The target is the Rho-GAP domain of human Rho GTPase-activating protein 10.

Target sequence: AQLDKMGFTIIRKCISAVETRGINDQGLYRVVGVSSKVQRLLSMLMDVKTCNEVDLENSADWEVKTITSALKQYLRSLPEPLMTYELHGDFIVPAKSGSPESRVNAIHFLVHKLPEKNKEMLDILVKHLTNVSNHSKQNLMTVANLGVVFGPTLMRPQEETVAALMDLKFQNIVVEILIENHEKIF

Starting minibinder sequence: QKNEKLSDAEIDAIMREMKEAGLEFDEEEHRRKLRGGLSFVVRFLRYGLGYLDSKTYYSLLMSFIRILNQ

Structure prediction before any mutation:
């Protein structure tokens, strides 16, 4: 997977289908699709010969949980995490701060230090996740639940040590801050 | 980085915490994976528990970290 034109097309198609068909589905993004179906969908989306034949609006072919799992798998398959290895530690520091306003300001600054394509895709994703959380009365996906799902999806340390596990909570909080403050940060 | 092996006591403690949290899993298969070492545990905690509600997720995460840091 690459952060390129095809990748943006994949993300926009998946988001569109999820918002059209699944925004009220219970456990959206938390419920996992069947692995073989997810791999088949991704293979078809990433192949120039087949990508235009994929109709994500066709419920007979593609369950919502397959689409959401494919979106997450695409992000996890990038050569480095969307929020980059370089800025990983920098994002964690403000999440440990006790001041809500200072956390948002620091995260805002760091998001604008991301490479342009990374920031653009993150903007698209977080806007979508804000919409998902706005339907939490129906889909049951609170900001906290989305943080648990998308923290590890969007952020990954270069070395996966036990020490890095201590930061998982704060990494998930970074995602919560993004979702809760999308308009202010982007 | 090195893939440290877990002691039998650490494996037993991890299995106990998963059972107490109500997770459904194949005990023999999961114990075998845990014998594969710390790298499996790290990846499992990072990627394998996202289906849980956030309260259960953080409870297990803290328990595993406590076991691994003893």
């Amino acid at each position: 997977a690459q952060l390129d034109k095809m990748g943006f097309t994949i993300i926009r198609k998946c988001i569109s289908a999820v918002e059209t068909r699944g925004i009220n589905d219970q456990g959206l993004y938390r419920v996992v699709g069947v692995s073989s179906k997810v791999q088949r969908l991704l293979s078809m989306l990433m192949d120039v010969k087949t990508c235009n034949e994929v109709d994500l609006e066709n419920s007979a072919d593609w369950e919502v949980k397959t689409i959401t799992s494919a979106l997450k798998q695409y992000l996890r398959s990038l050569p480095e995490p969307l929020m980059t290895y370089e800025l990983h530690g920098d994002f964690i520091v403000p999440a440990k701060s006790g001041s809500p306003e200072s956390r948002v300001n620091a995260i805002h600054f760091l998001v604008h230090k991301l490479p342009e394509k990374n920031k653009e895709m993150l903007d698209i994703l977080v806007k979508h996740l804000t919409n998902v959380s706005n339907h939490s009365k129906q889909n049951l996906m609170t900001v906290a639940n989305l943080g648990v799902v998308f923290g590890p999806t969007l952020m990954r340390p270069q070395e996966e040590t036990v020490a890095a596990l201590m930061d998982l909570k704060f990494q998930n909080i970074v995602v919560e801050i993004l979702i809760e403050n999308h308009e202010k940060i982007f | 980085q090195k893939n440290e092996k877990l002691s039998d006591a650490e494996i037993d403690a991890i299995m106990r915490e998963m059972k107490e949290a109500g997770l459904e899993f194949d005990e023999e298969e999961h114990r075998r994976k845990l014998r594969g070492g710390l790298s499996f545990v790290v990846r499992f905690l990072r990627y394998g528990l996202g289906y849980l509600d956030s309260k259960t997720y953080y409870s297990l995460l803290m328990s595993f970290i406590r076991i691994l840091n003893q």

All structures and outcomes here come from computed predictions of the interface, not from measurements.

## Step 1: N69L

What does N69L, in helix 4, do to the starting binder?

Result: The modelled interaction is essentially unchanged. N69 only grazes target V162 and M166, while leucine rests against M166, with no net benefit as nearby contacts shift. The starting design remains the parent, the best design so far, on which the next step builds.

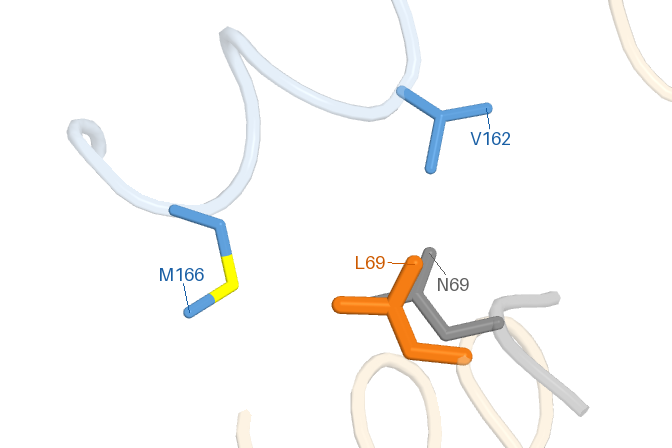
N69L, with the old side chain in gray, the new one in orange, and target V162 and M166 in blue. Dashes in these pictures mark polar contacts in a single prediction; a bond that most other predictions lack is treated as absent in the text.

## Step 2: Y51T

How does the binder fare with Y51T in helix 3?

Result: The modelled interaction gets slightly stronger. A backbone hydrogen bond to target R30 gives way to faint contact with R30 and V32. The benefit may arise elsewhere, as binder V42 reaches target T161 and V162, and binder Y47 hydrogen-bonds to target E160. Y51T is carried forward.

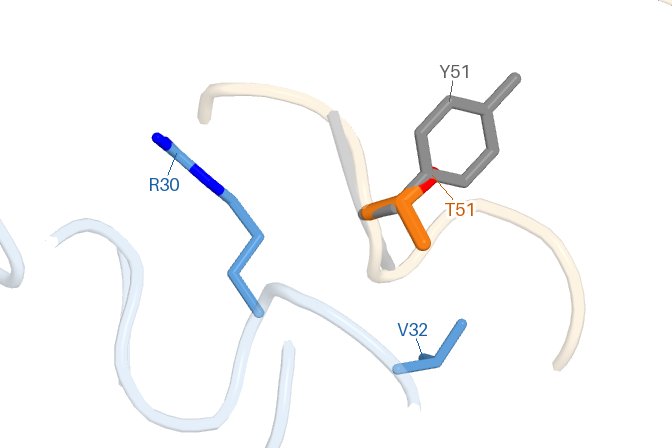
Y51T beside target R30 and V32.

## Step 3: Y57A

What happens when Y57A removes an aromatic ring from helix 4?

Result: The change is predicted to diminish binding. Alanine still meets target V148 but offers less nonpolar surface. Binder V42 also loses its hold on target E160, T161 and V162, which may outweigh new contacts made by binder R46. The parent stays.

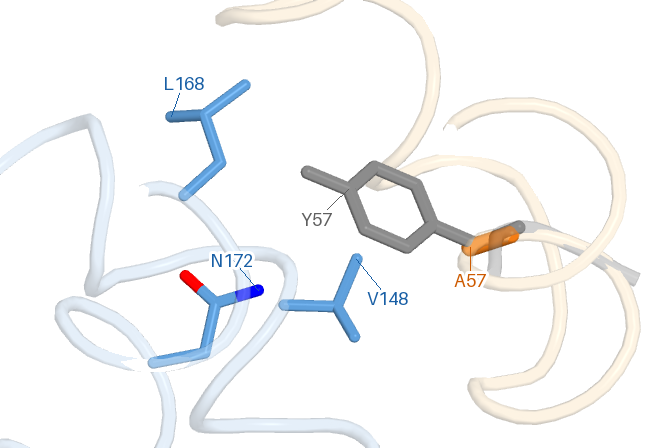
Y57A with target V148, L168 and N172.

## Step 4: L38V and Y58N

What comes of pairing L38V in helix 3 with Y58N in helix 4?

Result: The pair is computed to be unfavorable. The shorter valine scarcely reaches target V162, which leucine covers. Y58 lies against target V148 and K169 and hydrogen-bonds to N172, whereas asparagine only brushes K169. Either loss could be responsible, and neither change is kept.

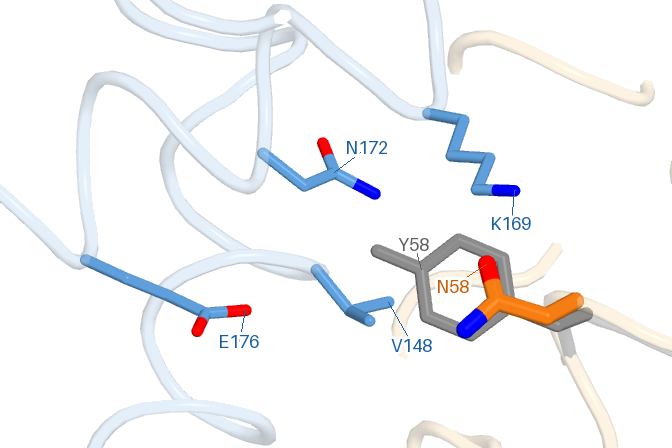
Y58N with target V148, K169, N172 and E176.

## Step 5: L68Y

How does L68Y in helix 4 affect the interface?

Result: The modelled interaction gets weaker. Both side chains sit against target V162, so the contacts do not explain the difference. A compact aliphatic group may suit that valine better than a ring with a polar tip. The parent keeps L68.

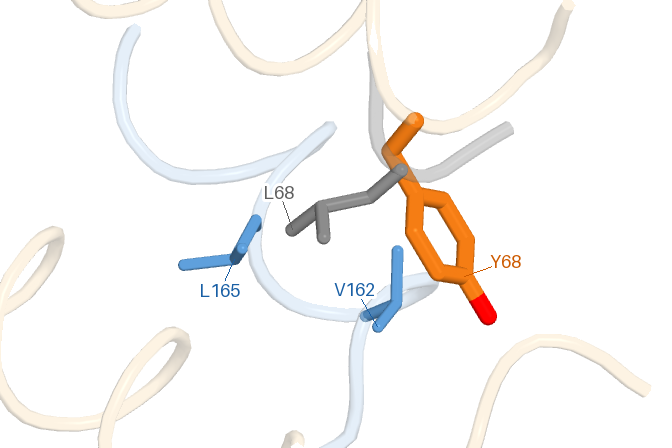
L68Y near target V162 and L165.

## Step 6: G37D, R46T, S54P and I65V

What follows from G37D in a loop, R46T in helix 3, and S54P and I65V in helix 4?

Result: Together they are predicted to diminish binding. R46 contacts target P157 and L168 and hydrogen-bonds to Q171, while threonine hardly reaches the surface. Proline stays against target A144 but loses serine's hydrogen bonds to N145. Binder V65 still meets target L165 and M166, and position 37 has no lasting contact either way. The losses at 46 and 54 are plausible causes, though neither is isolated. The parent stays.

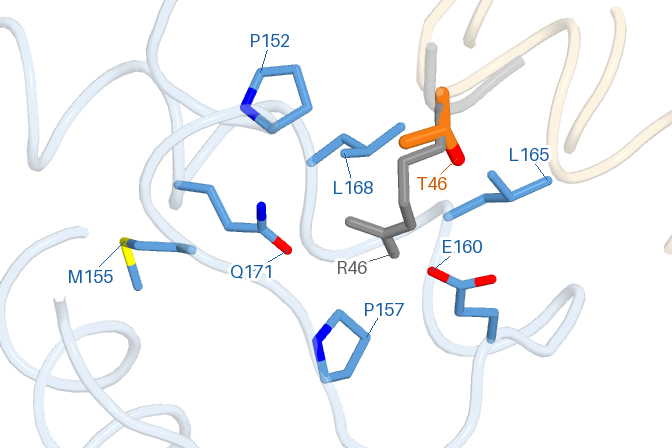
R46T among target P152, P157, L165, L168 and Q171.

## Step 7: T51E, D53L, I65F and L68Q

What if T51E in helix 3 and D53L in the following loop join I65F and L68Q in helix 4?

Result: The modelled interaction gets far weaker, and the binder can no longer be placed reliably. In the parent, D53 forms a salt bridge with target R30, I65 meets target L165 and M166, and L68 covers target V162. Removing that charge and altering both nonpolar contacts could all contribute. None of the changes is kept.

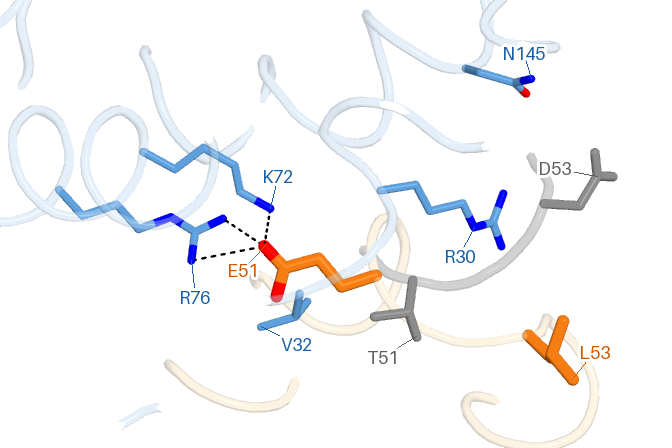
T51E and D53L with target R30, V32, K72, R76 and N145.

## Step 8: Y58Q

What does Y58Q in helix 4 do on its own?

Result: It is computed to be unfavorable. Glutamine keeps the contact with target K169 but loses both the packing against V148 and the hydrogen bond to N172. In this parent, tyrosine's combination of ring and hydroxyl appears useful, and Y58 stays.

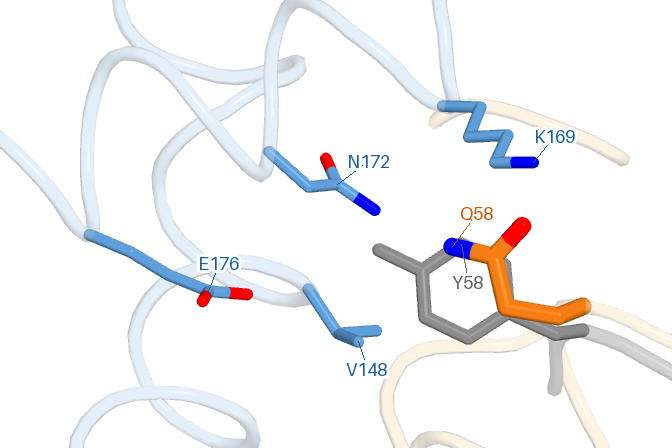
Y58Q with target V148, K169, N172 and E176.

## Step 9: L68D

How does the design respond to L68D in helix 4?

Result: The change is predicted to diminish binding sharply and is dropped. No trustworthy bound arrangement emerges, so the new contacts are unknown. Leucine rests on nonpolar target V162, where a short, charged aspartate would probably be costly to bury.

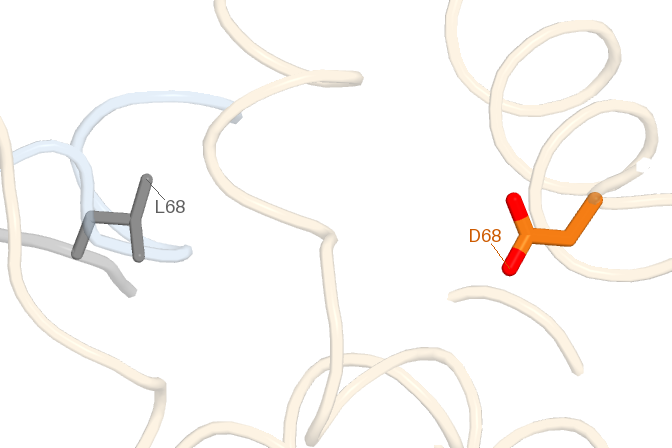
L68D, with the parent laid onto the new pose and no target residue close enough to draw.

## Step 10: L45M

What is the effect of L45M in helix 3?

Result: The modelled interaction gets stronger. Both residues lie against target L165, so the contacts offer no clear reason. Flexible methionine may settle more comfortably on that leucine. This variant becomes the parent.

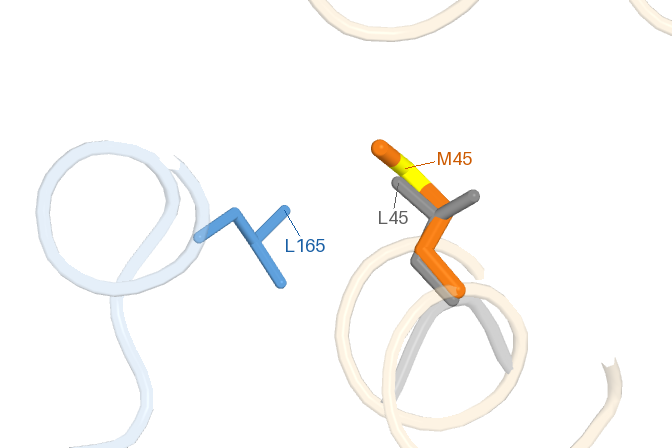
L45M beside target L165.

## Step 11: F64V

What happens with F64V in helix 4?

Result: The change is predicted to boost binding. Neither residue touches the target consistently, but binder Y57 gains a hydrogen bond to target N172, and binder L68 regains contact with target V162. The effect is probably indirect, perhaps through the way helix 4 sits. F64V is carried forward.

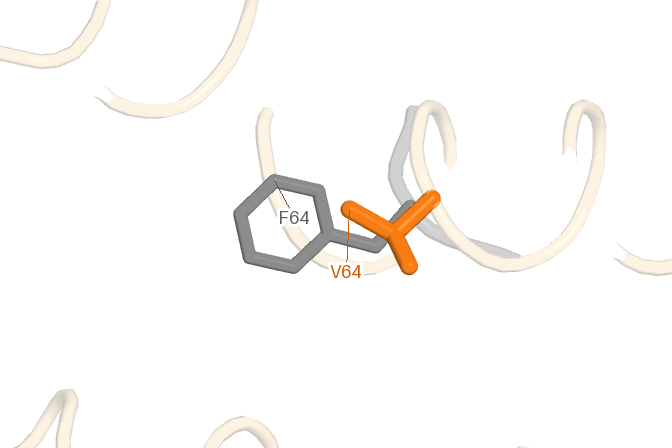
F64V, with no target residue close enough to draw.

## Step 12: Y57A

How does Y57A fare in a parent that now carries M45 and V64?

Result: It is again computed to be unfavorable. Tyrosine covers target V148 and hydrogen-bonds to N172, while alanine only skims V148 and has no hydroxyl to offer. Binder V42 also loses packing, suggesting that the effect spreads to helix 3. The parent stays.

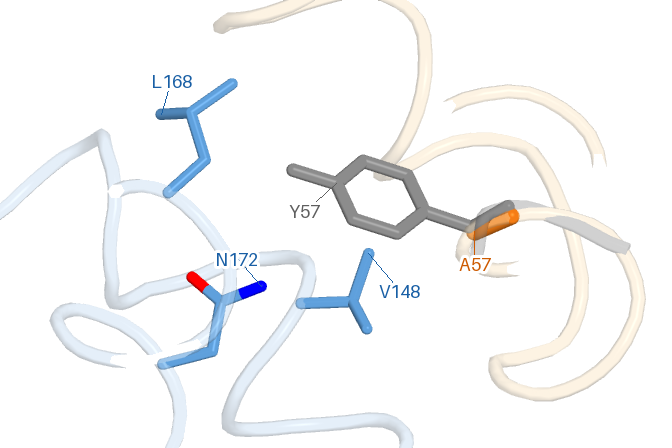
Y57A near target V148, L168 and N172.

## Step 13: E4R, M45L, Y57A and Y58N

What do E4R in a loop, M45L in helix 3, and Y57A and Y58N in helix 4 do together?

Result: The modelled interaction gets slightly stronger, and all four changes enter the parent. Both tyrosines' hydrogen bonds to target N172 disappear, though A57 still meets target V148. Binder L45 only grazes target L165 and L168, and position 4 makes no stable contact. In possible compensation, binder L61 gains target L165 and K169, and binder Y47 gains target R76. No single change can take the credit, but the cost of losing the tyrosines seems to depend on context.

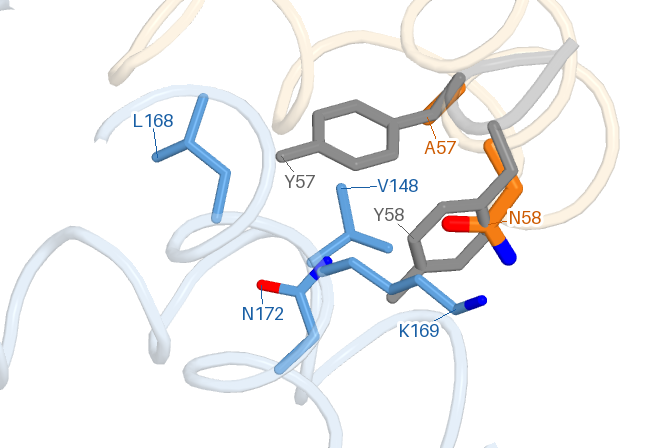
Y57A and Y58N with target V148, L168, K169 and N172.

## Step 14: R46L and G50I

What comes of placing R46L and G50I in helix 3?

Result: The pair is computed to be strongly unfavorable. Position 46 trades target P152, R156 and L168 for P157, E160 and L165. Isoleucine presses on target V149, which glycine scarcely touches. Binder Y47 loses target R76 and P152, and binder S54 loses a hydrogen bond to target N145. Added bulk at 50 may displace the helix, but the two effects cannot be separated. The parent stays.

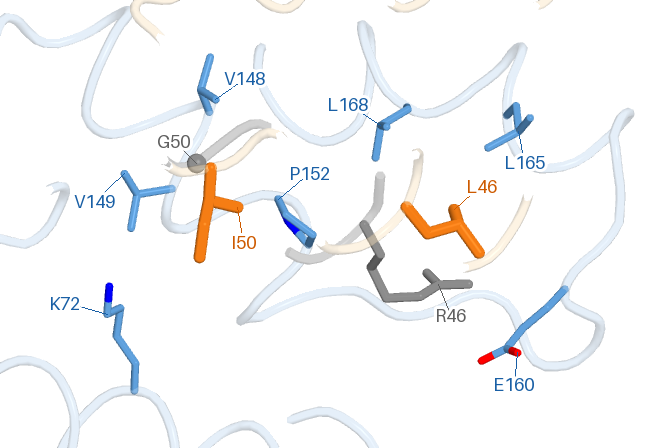
R46L and G50I among target V148, V149, P152, E160, L165 and L168.

## Step 15: S39R and R46W

How do S39R and R46W in helix 3 affect the design?

Result: They are predicted to boost binding slightly, and both are kept. Where serine hardly reaches target E160, arginine forms a salt bridge. Tryptophan hydrogen-bonds to the backbone of target P152, keeps the packing on P152 and L168, and extends over P157, A164, L165 and Q171. Its broad ring seems suited to this largely nonpolar patch, although either change could supply the gain.

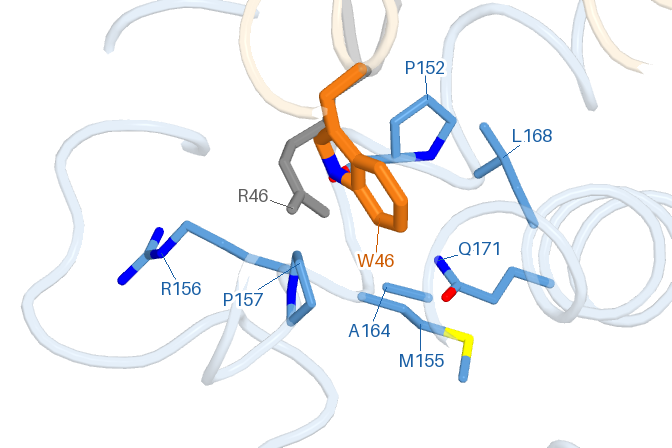
R46W among target P152, P157, A164, L168 and Q171.

## Step 16: L38V and W46Y

What happens when helix 3 takes L38V and W46Y?

Result: The pair is computed to be about neutral. Valine loosens the contact with target V162. Tyrosine covers much of tryptophan's patch, replacing the hydrogen bond to target P152 with bonds to Q171 and the A164 backbone. Either ring may serve, or opposing effects may cancel. The parent stays.

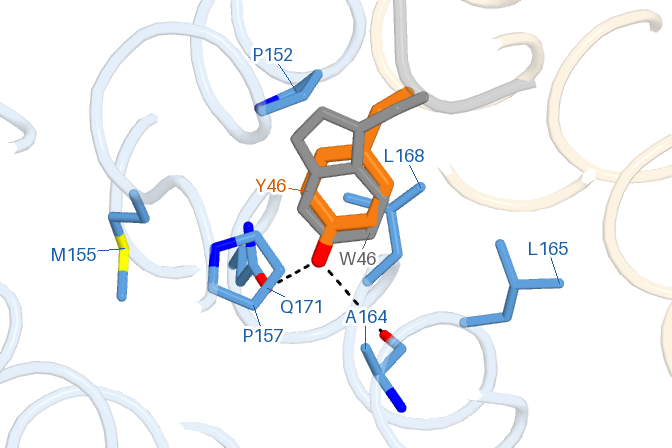
W46Y among target P152, P157, A164, L165, L168 and Q171.

## What does this target want from a binder?

The best design comes from step 15, and its modelled interaction is far stronger than that of the start. It carries E4R, S39R, R46W, Y51T, Y57A, Y58N and F64V, with position 45 back to leucine.

Final sequence: QKNRKLSDAEIDAIMREMKEAGLEFDEEEHRRKLRGGLRFVVRFLWYGLGTLDSKTANSLLMSVIRILNQ

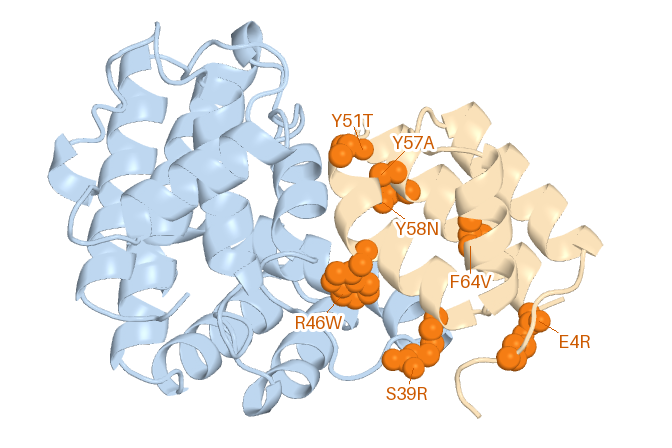
The final complex, with the target in pale blue, the binder in pale orange, and side chains that differ from the start as orange spheres.

The predictions favor a nonpolar face spanning helices 3 and 4. Binder L38 and L68 cover target V162, while binder V42, L45, L61 and I65 gather around target L165. Methionine also suits position 45. At 46, an aromatic side chain able to hydrogen-bond fits the patch formed by target P152, P157 and L168.

Around that face, the models favor complementary polar groups. Binder R39 and R43 pair with target E160, binder K2 pairs with target E159, and binder S54 hydrogen-bonds to target N145. Binder Y47 adds a ring against target R76 and P152.

The predictions argue against tyrosine and especially aspartate at 68. Less certainly, since these changes come in groups, they disfavor bulk at 50, threonine or leucine at 46, and the loss of D53 or S54. Replacing Y57 or Y58 alone is computed to be unfavorable, and smaller residues there are favored only within the combination of step 13.